Student: The target is a DUF1934 domain-containing protein from an unclassified Bacillus: MTMQNTDKQDVKVKLNTKISNGDETDTYEIVTSGTTFTKGNALYLQYTEEDDNGKTYTTLKFKEADALLMRSGVVKMRQVFSLSEVTNGHYESIYGTMATQTRTKLISHLWDEKKREGKFLFDYELFMQGNLLGQYEMVITYKEVT
The starting antibody Fv, numbered sequentially along each chain, is: VH: QVQLQESGAELVRPGASVKLSCKASGYTFTDHNMNWVKQRPGQGLEWIGNIDPSNGRTNYNQKFKDKATLTVDKSSNTAYIQLSSPTSEDSAVYYCTRQSHLFDYWGQGTTLTVSA VL: DIQLTQSPALMSASPGEKVTMTCSASSSGLDIYWYQQKPRSSPKPWIYLTEDLLSGVPARFSGSGSGTSYSLTISSMEAEDAATYYCQQIGYTPYTFGGGTKLELK

Co-folded model of the target and the binder:
């Protein structure tokens, strides 16, 4: 079954990431616009991130309790979230390319039908070049626009 | 309704610099990077580089860093590629293509012929 | 640079035949995008993120892959499917394309 153009839904997206490393805690917030759609049994959320270096086009694919975060553009990243194994990925920026590993502790998706709003929660440890960078709590909220 | 309209075919002599254009319509020009892709006759596709129209920042394939210069004019929603010191190896079709989560819209292509 | 090697470079199929073409990557952990190009036309997005068909792509098409091996499959060839197909990656700079597979109607 092919996806039709009318299947995509415009959303407002809010991403909050809390990063803990020892006693230090950092937070990041992104507010942007995006789209969602369903294909097969997978839910897709697409949005654009922007930093000082330019645009990054981000896709989150959620299927059967696993997730894929794919970034392309100024930042290139492939990150798989799986509760069953530590996953390999990569991260490329203007500073170079690094191998990554993700140890996922929690994957959650909730949909509020009354508010037409969805929420992803990912708790994980991120490693780059084998070194622990920190404990991550990433919350992605998306709300349908009318 | 997104459209990328490229300039017409060009015939140039070796060494004569040439500038090709790509006029965008149907979307907010500064929201999407513009890529340029080269296709030689009967051959595959090569990514030349891209430009962020909001700030003019470019990224080049190293192969084309000394060959191609990418610019934009925000007031006319137009992206440009300038090819320096063309040789017969630069004879190709040049595409502009819009970046989203893939290269989603492509211009019709501009044929460049470099004739000795 | 990530190299994408498409095979075969040229193939033929009769109507109704199953068609499979491959895109082999020099590195693992990619997602592959496919484009269809007909003569004197620009490439057209066909498959997104390895397996997802773009709007308007007939359901007889499918994409798959993991590791370094990716494929595009047509379950039953139709005359309109004759074209050149390119795979692409945009996970690493520079962005790269495969050399193409030209599919002809037999």
């Amino acid at each position: 079954m092919t996806m039709q153009n009318t299947d995509k839904q415009d959303v407002k997206v809010k991403l909050n990431t809390k990063i803990s490393n020892g006693d230090e805690t950092d937070t990041y917030e992104i507010v942007t616009s995006g789209t969602t759609f369903t294909k097969g049994n997978a839910l897709y959320l697409q949005y654009t991130e922007e930093d000082d270096n330019g645009k990054t086009y981000t896709t989150l694919k959620f299927k059967e309790a696993d997730a894929l975060l794919m970034r392309s553009g100024v930042v290139k990243m492939r990150q798989v979230f799986s509760l069953s194994e530590v996953t390999n990925g990569h991260y490329e920026s203007i500073y170079g390319t690094m191998a990554t590993q993700t140890r996922t502790k929690l994957i959650s998706h909730l949909w509020d039908e009354k508010k037409r709003e969805g929420k992803f929660l990912f708790d994980y440890e991120l490693f780059m070049q084998g070194n622990l960078l920190g404990q991550y709590e990433m919350v992605i909220t998306y709300k349908e626009v009318t | 309704q997104v459209q990328l309209q490229e300039s017409g075919a060009e015939l140039v002599r070796p060494g004569a610099s040439v500038k090709l254009s790509c006029k965008a319509s149907g979307y907010t020009f500064t929201d999407h990077n513009m890529n340029w892709v080269k296709q030689r006759p009967g051959q595959g596709l090569e990514w030349i580089g891209n430009i962020d129209p909001s700030n003019g920042r470019t990224n080049y394939n190293q192969k084309f860093k000394d060959k191609a210069t990418l610019t934009v004019d925000k007031s006319s929603n137009t992206a440009y590629i300038q090819l320096s010191s063309p040789t017969s190896e630069d004879s190709a079709v040049y595409y502009c293509t819009r970046q989203s989560h893939l290269f989603d819209y492509w211009g019709q292509g501009t044929t460049l012929t470099v004739s000795a | 640079d990530i190299q994408l090697t498409q095979s075969p470079a040229l193939m033929s199929a009769s109507p109704g035949e199953k068609v499979t073409m491959t895109c082999s990557a020099s590195s693992s952990g990619l997602d592959i995008y496919w484009y269809q190009q007909k003569p004197r036309s620009s490439p057209k997005p066909w498959i997104y993120l390895t397996e997802d068909l773009l709007s308007g792509v007939p359901a007889r098409f499918s994409g798959s892959g993991s590791g370094t091996s990716y494929s595009l499959t047509i379950s039953s060839m139709e005359a309109e499917d004759a074209a050149t197909y390119y795979c692409q990656q945009i996970g690493y700079t520079p962005y790269t394309f495969g050399g193409g597979t030209k599919l002809e109607l037999k």

Tutor: Every structure and binding effect we discuss is predicted, not measured.

Student: Can I make heavy-chain H101F + light-chain T93D without losing binding?

Tutor: Yes, predicted binding improves, making this the incumbent. Light-chain Asp93 turns a hydrogen bond with target Lys76 into a salt bridge, despite lying near target Glu92. Heavy-chain Phe101 still rests against target Gln46, Tyr57 and Thr58, trading histidine's hydrogen bonds for packing against Tyr47. Either substitution could be responsible.

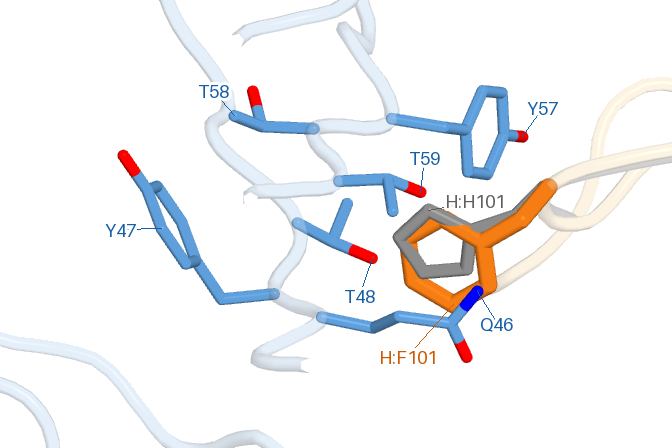
Heavy-chain H101F, old side chain gray and new orange, with target Gln46, Tyr47, Tyr57 and Thr58 in blue. Throughout, dashed lines are the polar contacts of just the one model drawn; a bond that most other predictions lack is treated as absent in the text.

Student: Would heavy-chain N33S + Q99E + F101H bind better or worse than the incumbent?

Tutor: Better, by prediction, and all three carry forward. The restored heavy-chain His101 keeps phenylalanine's packing partners, while Ser33 and Glu99 meet target Tyr57 as their predecessors do. The contacts don't explain the gain.

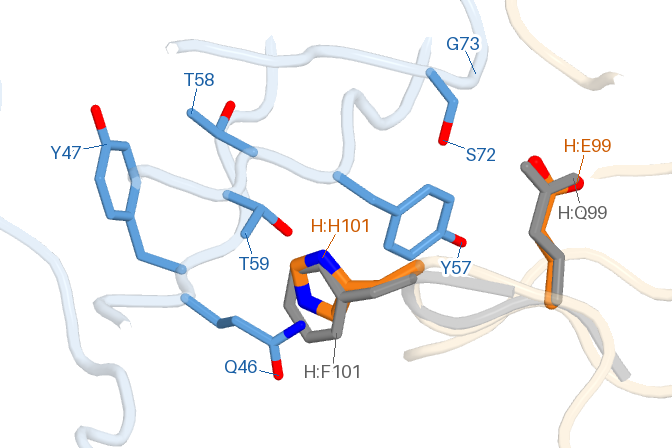
Heavy-chain F101H + Q99E near target Gln46, Tyr47 and Tyr57.

Student: Good or bad for binding: heavy-chain S54Y + light-chain L49W?

Tutor: Very bad, as modelled. Heavy-chain Tyr54 loses serine's hydrogen bond to target Lys55. Light-chain Trp49 presses against target Phe37, Tyr44, Thr59 and Met70, a patch leucine only grazes. The missing bond or the added bulk may outweigh that packing.

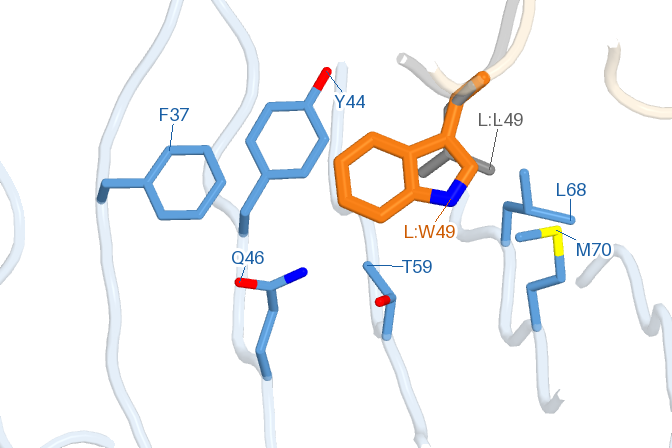
Light-chain L49W near target Phe37, Tyr44, Thr59 and Met70.

Student: Would you anticipate weaker binding from light-chain D31P + Y33T?

Tutor: Yes, much weaker binding is expected. Light-chain Pro31 touches target Met70 and Arg78 but cannot keep aspartate's salt bridge to Arg78, and light-chain Thr33 loses tyrosine's contact with Met70. Both losses may contribute.

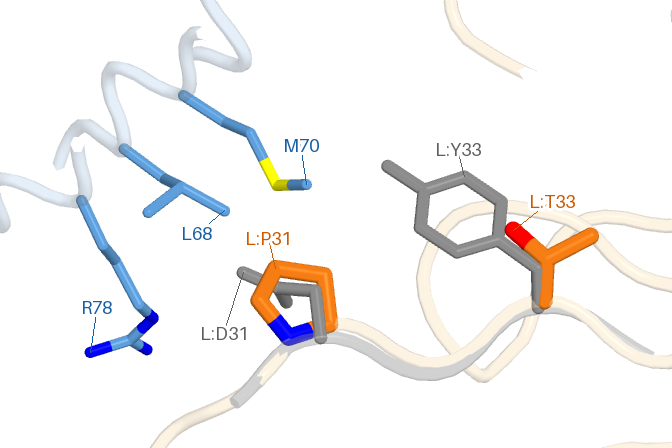
Light-chain D31P + Y33T with target Met70 and Arg78.

Student: Can I introduce light-chain L30D + Y95R without sacrificing binding?

Tutor: No, predicted binding drops. Light-chain Tyr95 lies against target Lys76, so arginine puts two positive charges together, a plausible penalty. Light-chain position 30 only skims the target with either residue.

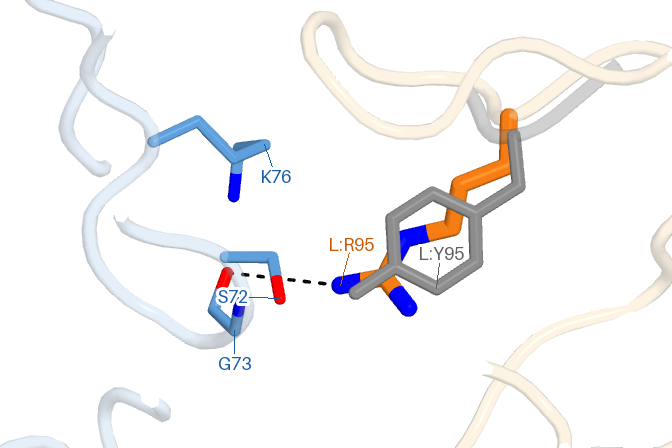
Light-chain Y95R near target Gly73 and Lys76.

Student: Is heavy-chain E99Q with light-chain E51D + Y92I better or worse than the incumbent?

Tutor: Far worse, the predictions say. Light-chain Ile92 still touches target His90 but lacks tyrosine's hydrogen bond to it. The shorter light-chain Asp51 keeps the salt bridge to target Lys61 and loses that to Lys63. Heavy-chain Gln99 stays against target Tyr57. The lost polar contacts are reasonable suspects.

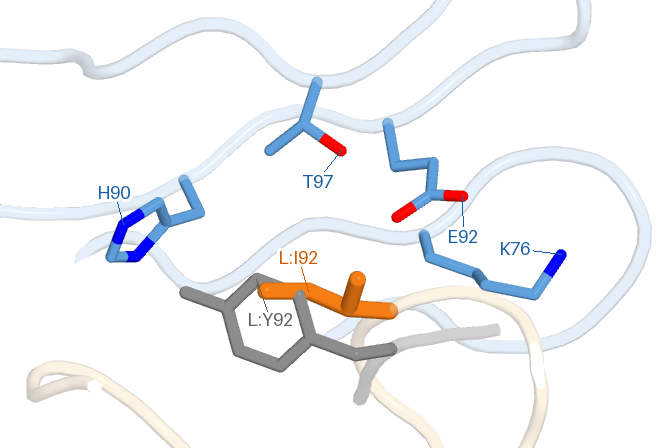
Light-chain Y92I beside target His90 and Glu92.

Student: Is heavy-chain N55D with light-chain G29M + Y33H good or bad?

Tutor: Neither, by prediction, so the incumbent stays. Light-chain Met29 gains contacts with target Asn88, Gly89 and His90. However, light-chain His33 only brushes target Met70, heavy-chain Asp55 loses asparagine's faint contacts, and light-chain Asp93 loses its salt bridge. These changes may cancel.

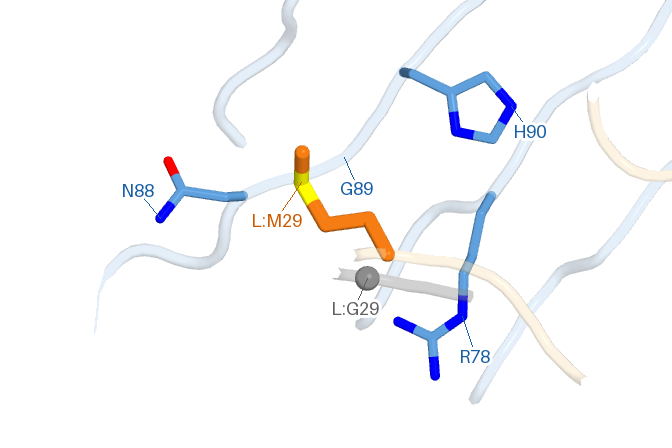
Light-chain G29M near target Asn88, Gly89 and His90.

Student: Should I expect heavy-chain R57Y + H101K to bind less well?

Tutor: Yes, computed binding falls sharply. Heavy-chain Tyr57 touches target Asn53 as arginine does. Heavy-chain Lys101, though, keeps only target Gln46 of histidine's packing partners and approaches target Lys8. Exchanging a flat ring for a repelled charge is the likelier cause.

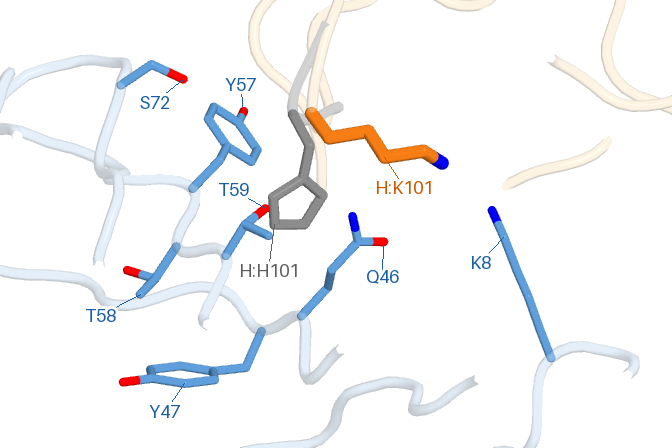
Heavy-chain H101K with target Lys8, Gln46 and Tyr57.

Student: Can I use heavy-chain S33D + light-chain D52L without worrying about binding?

Tutor: Yes, binding is predicted to improve, and this candidate becomes the incumbent. Light-chain Leu52 gives up a salt bridge to target Lys61 and a hydrogen bond to Tyr44, and nestles against Phe37, Lys39 and Tyr44, whose rings and methylene groups plausibly suit leucine. Heavy-chain Asp33 adds a hydrogen bond and packing with target Tyr57. Their contributions can't be separated.

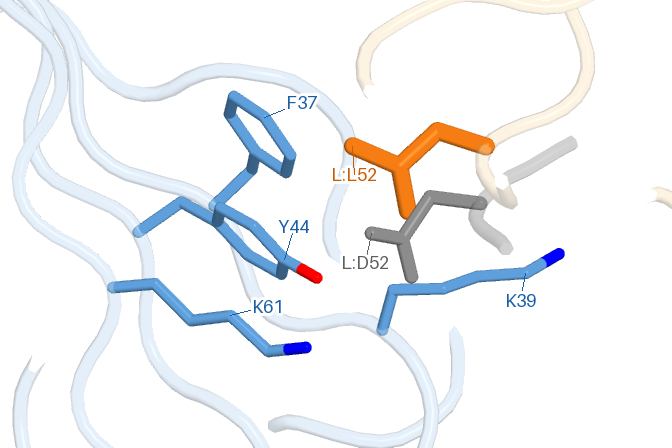
Light-chain D52L among target Phe37, Lys39, Tyr44 and Lys61.

Student: Would heavy-chain D52E + E99G bind better or worse?

Tutor: Much worse in the model, and the pose shifts. Heavy-chain Glu52 pairs with target Lys76 instead of Lys55, and heavy-chain Gly99 has no side chain to lay against target Tyr57. Heavy-chain Thr30 and Asp33 also lose their hydrogen bonds to that strand, suggesting it helps position the antibody.

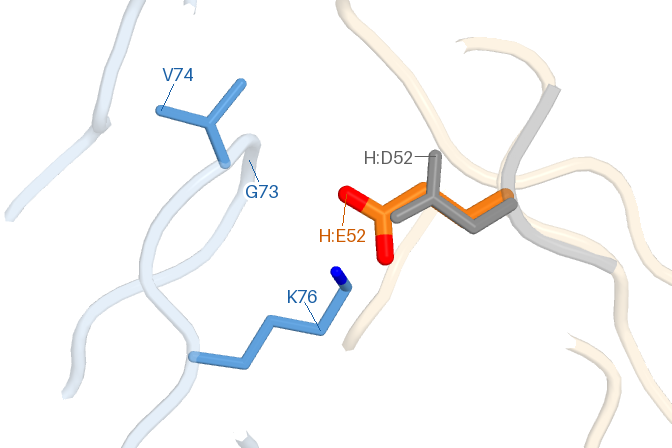
Heavy-chain D52E near target Lys76, with the old binder laid onto the new pose.

Student: Good or bad: heavy-chain S54L + light-chain G29I?

Tutor: Bad for predicted binding, again with a shifted pose. Heavy-chain Leu54 touches target Asn53 but loses the hydrogen bond to Lys55, while light-chain Ile29 finds no lasting partner. Both tyrosine and leucine at heavy-chain 54 forfeit that bond, which suggests serine matters, though neither comes alone.

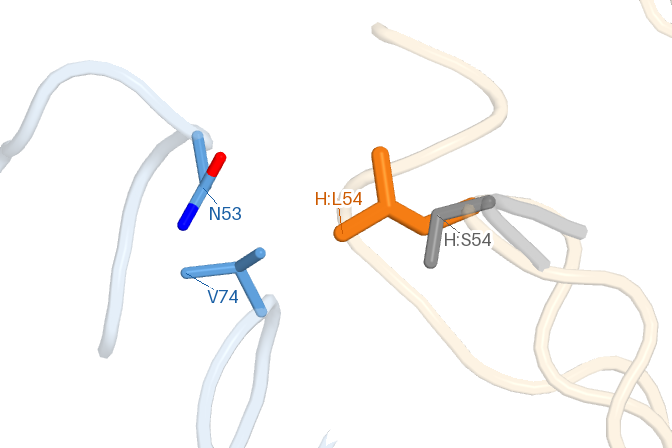
Heavy-chain S54L near target Asn53 and Val74, with the old binder overlaid on the new pose.

Student: Would you anticipate a loss from heavy-chain N59S with light-chain D31M + L49R?

Tutor: Yes, a large predicted loss, in a different pose. Light-chain Met31 loses the salt bridge to target Arg78, and light-chain Arg49 leaves target Thr59 and Met70 for Asp10, Gly34 and Thr35. Charge may fit poorly at leucine's former site. Heavy-chain Ser59 loses only a glancing contact.

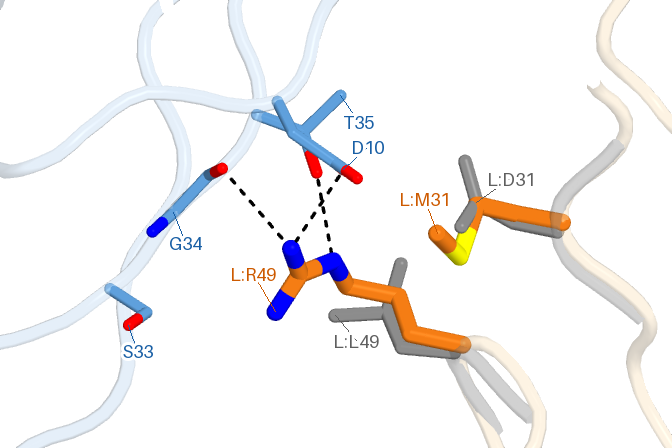
Light-chain L49R + D31M near target Asp10, Gly34 and Thr35, with the old binder overlaid on the new pose.

Student: Can I make light-chain G29T + G91R and keep binding?

Tutor: Yes, predicted binding holds steady, though the incumbent stays. Neither new residue keeps a stable contact, light-chain Gly91's backbone hydrogen bond to target His90 disappears, and the antibody sits differently. The contacts don't account for the even result.

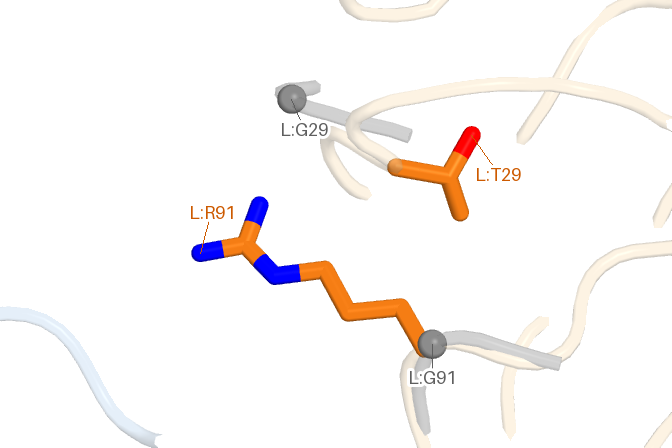
Light-chain G91R + G29T, with the old binder overlaid on the new pose and no target residue close enough to draw.

Student: Does light-chain G91D + Y95G come out better or worse?

Tutor: About the same, as computed, so it isn't kept. Light-chain Asp91 hydrogen-bonds to target His90 through its side chain and adds packing, perhaps offsetting light-chain Tyr95's lost contacts with target Gly73 and Lys76. Heavy-chain Asp33 also switches from target Tyr57 to Lys55.

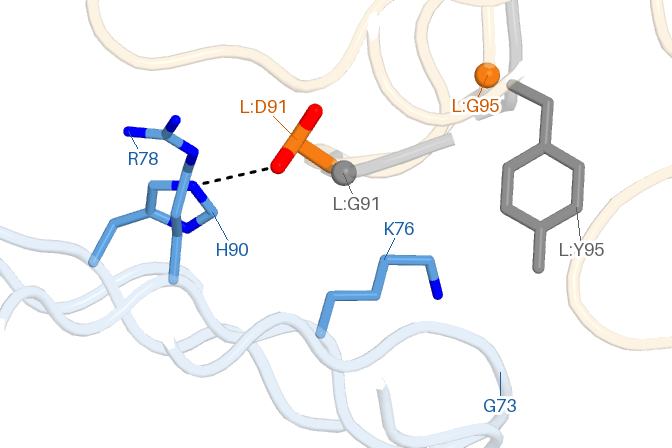
Light-chain G91D + Y95G with target Gly73, Lys76 and His90.

Student: Is heavy-chain D33S + R57K good or bad for binding?

Tutor: Good, by prediction, and both are kept. Heavy-chain Lys57 hydrogen-bonds to target Asn53's side chain, where arginine bonds to its backbone. Heavy-chain Ser33 lets go of target Tyr57, while heavy-chain Glu99 trades packing there for a backbone hydrogen bond. These exchanges don't clearly explain the gain.

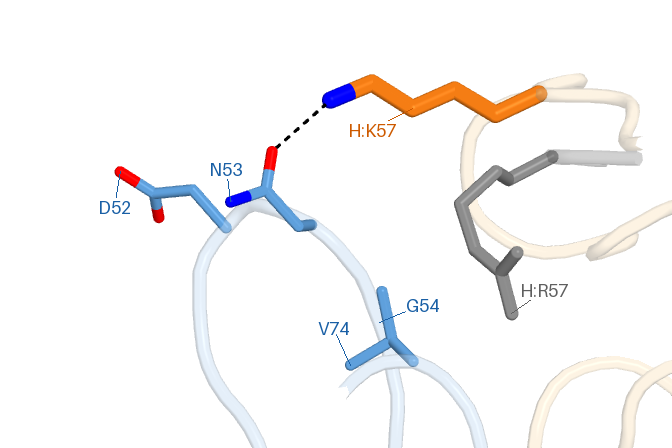
Heavy-chain R57K near target Asp52, Asn53 and Gly54.

Student: Which candidate is best overall?

Tutor: That one, predicted to bind far better than the start, with a confidently modelled interface. It carries heavy-chain N33S + R57K + Q99E and light-chain D52L + T93D: VH: QVQLQESGAELVRPGASVKLSCKASGYTFTDHSMNWVKQRPGQGLEWIGNIDPSNGKTNYNQKFKDKATLTVDKSSNTAYIQLSSPTSEDSAVYYCTRESHLFDYWGQGTTLTVSA VL: DIQLTQSPALMSASPGEKVTMTCSASSSGLDIYWYQQKPRSSPKPWIYLTELLLSGVPARFSGSGSGTSYSLTISSMEAEDAATYYCQQIGYDPYTFGGGTKLELK

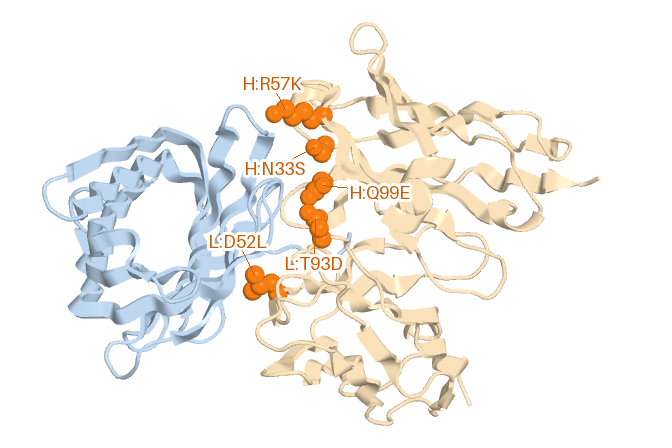
The final complex, target pale blue and binder pale orange, with side chains that differ from the start as orange spheres.

Student: What does this target want from a binder?

Tutor: The predictions favor acidic partners for its basic residues: heavy-chain Asp52 for target Lys55, and light-chain Asp31, Glu51 and Asp93 for target Arg78, Lys61 and Lys76, respectively. They favor a ring at heavy-chain 101 against target Gln46, Tyr57 and Thr58, and leucines at light-chain 49 and 52 over target Met70 and Phe37. Hydroxyls appear useful at heavy-chain Ser54 and light-chain Tyr92, bonding to target Lys55 and His90.

They disfavor removing those hydroxyls or the Arg78 salt bridge, and placing lysine or arginine at heavy-chain 101 or light-chain 49 or 95. Because the substitutions come in groups, each preference remains an inference.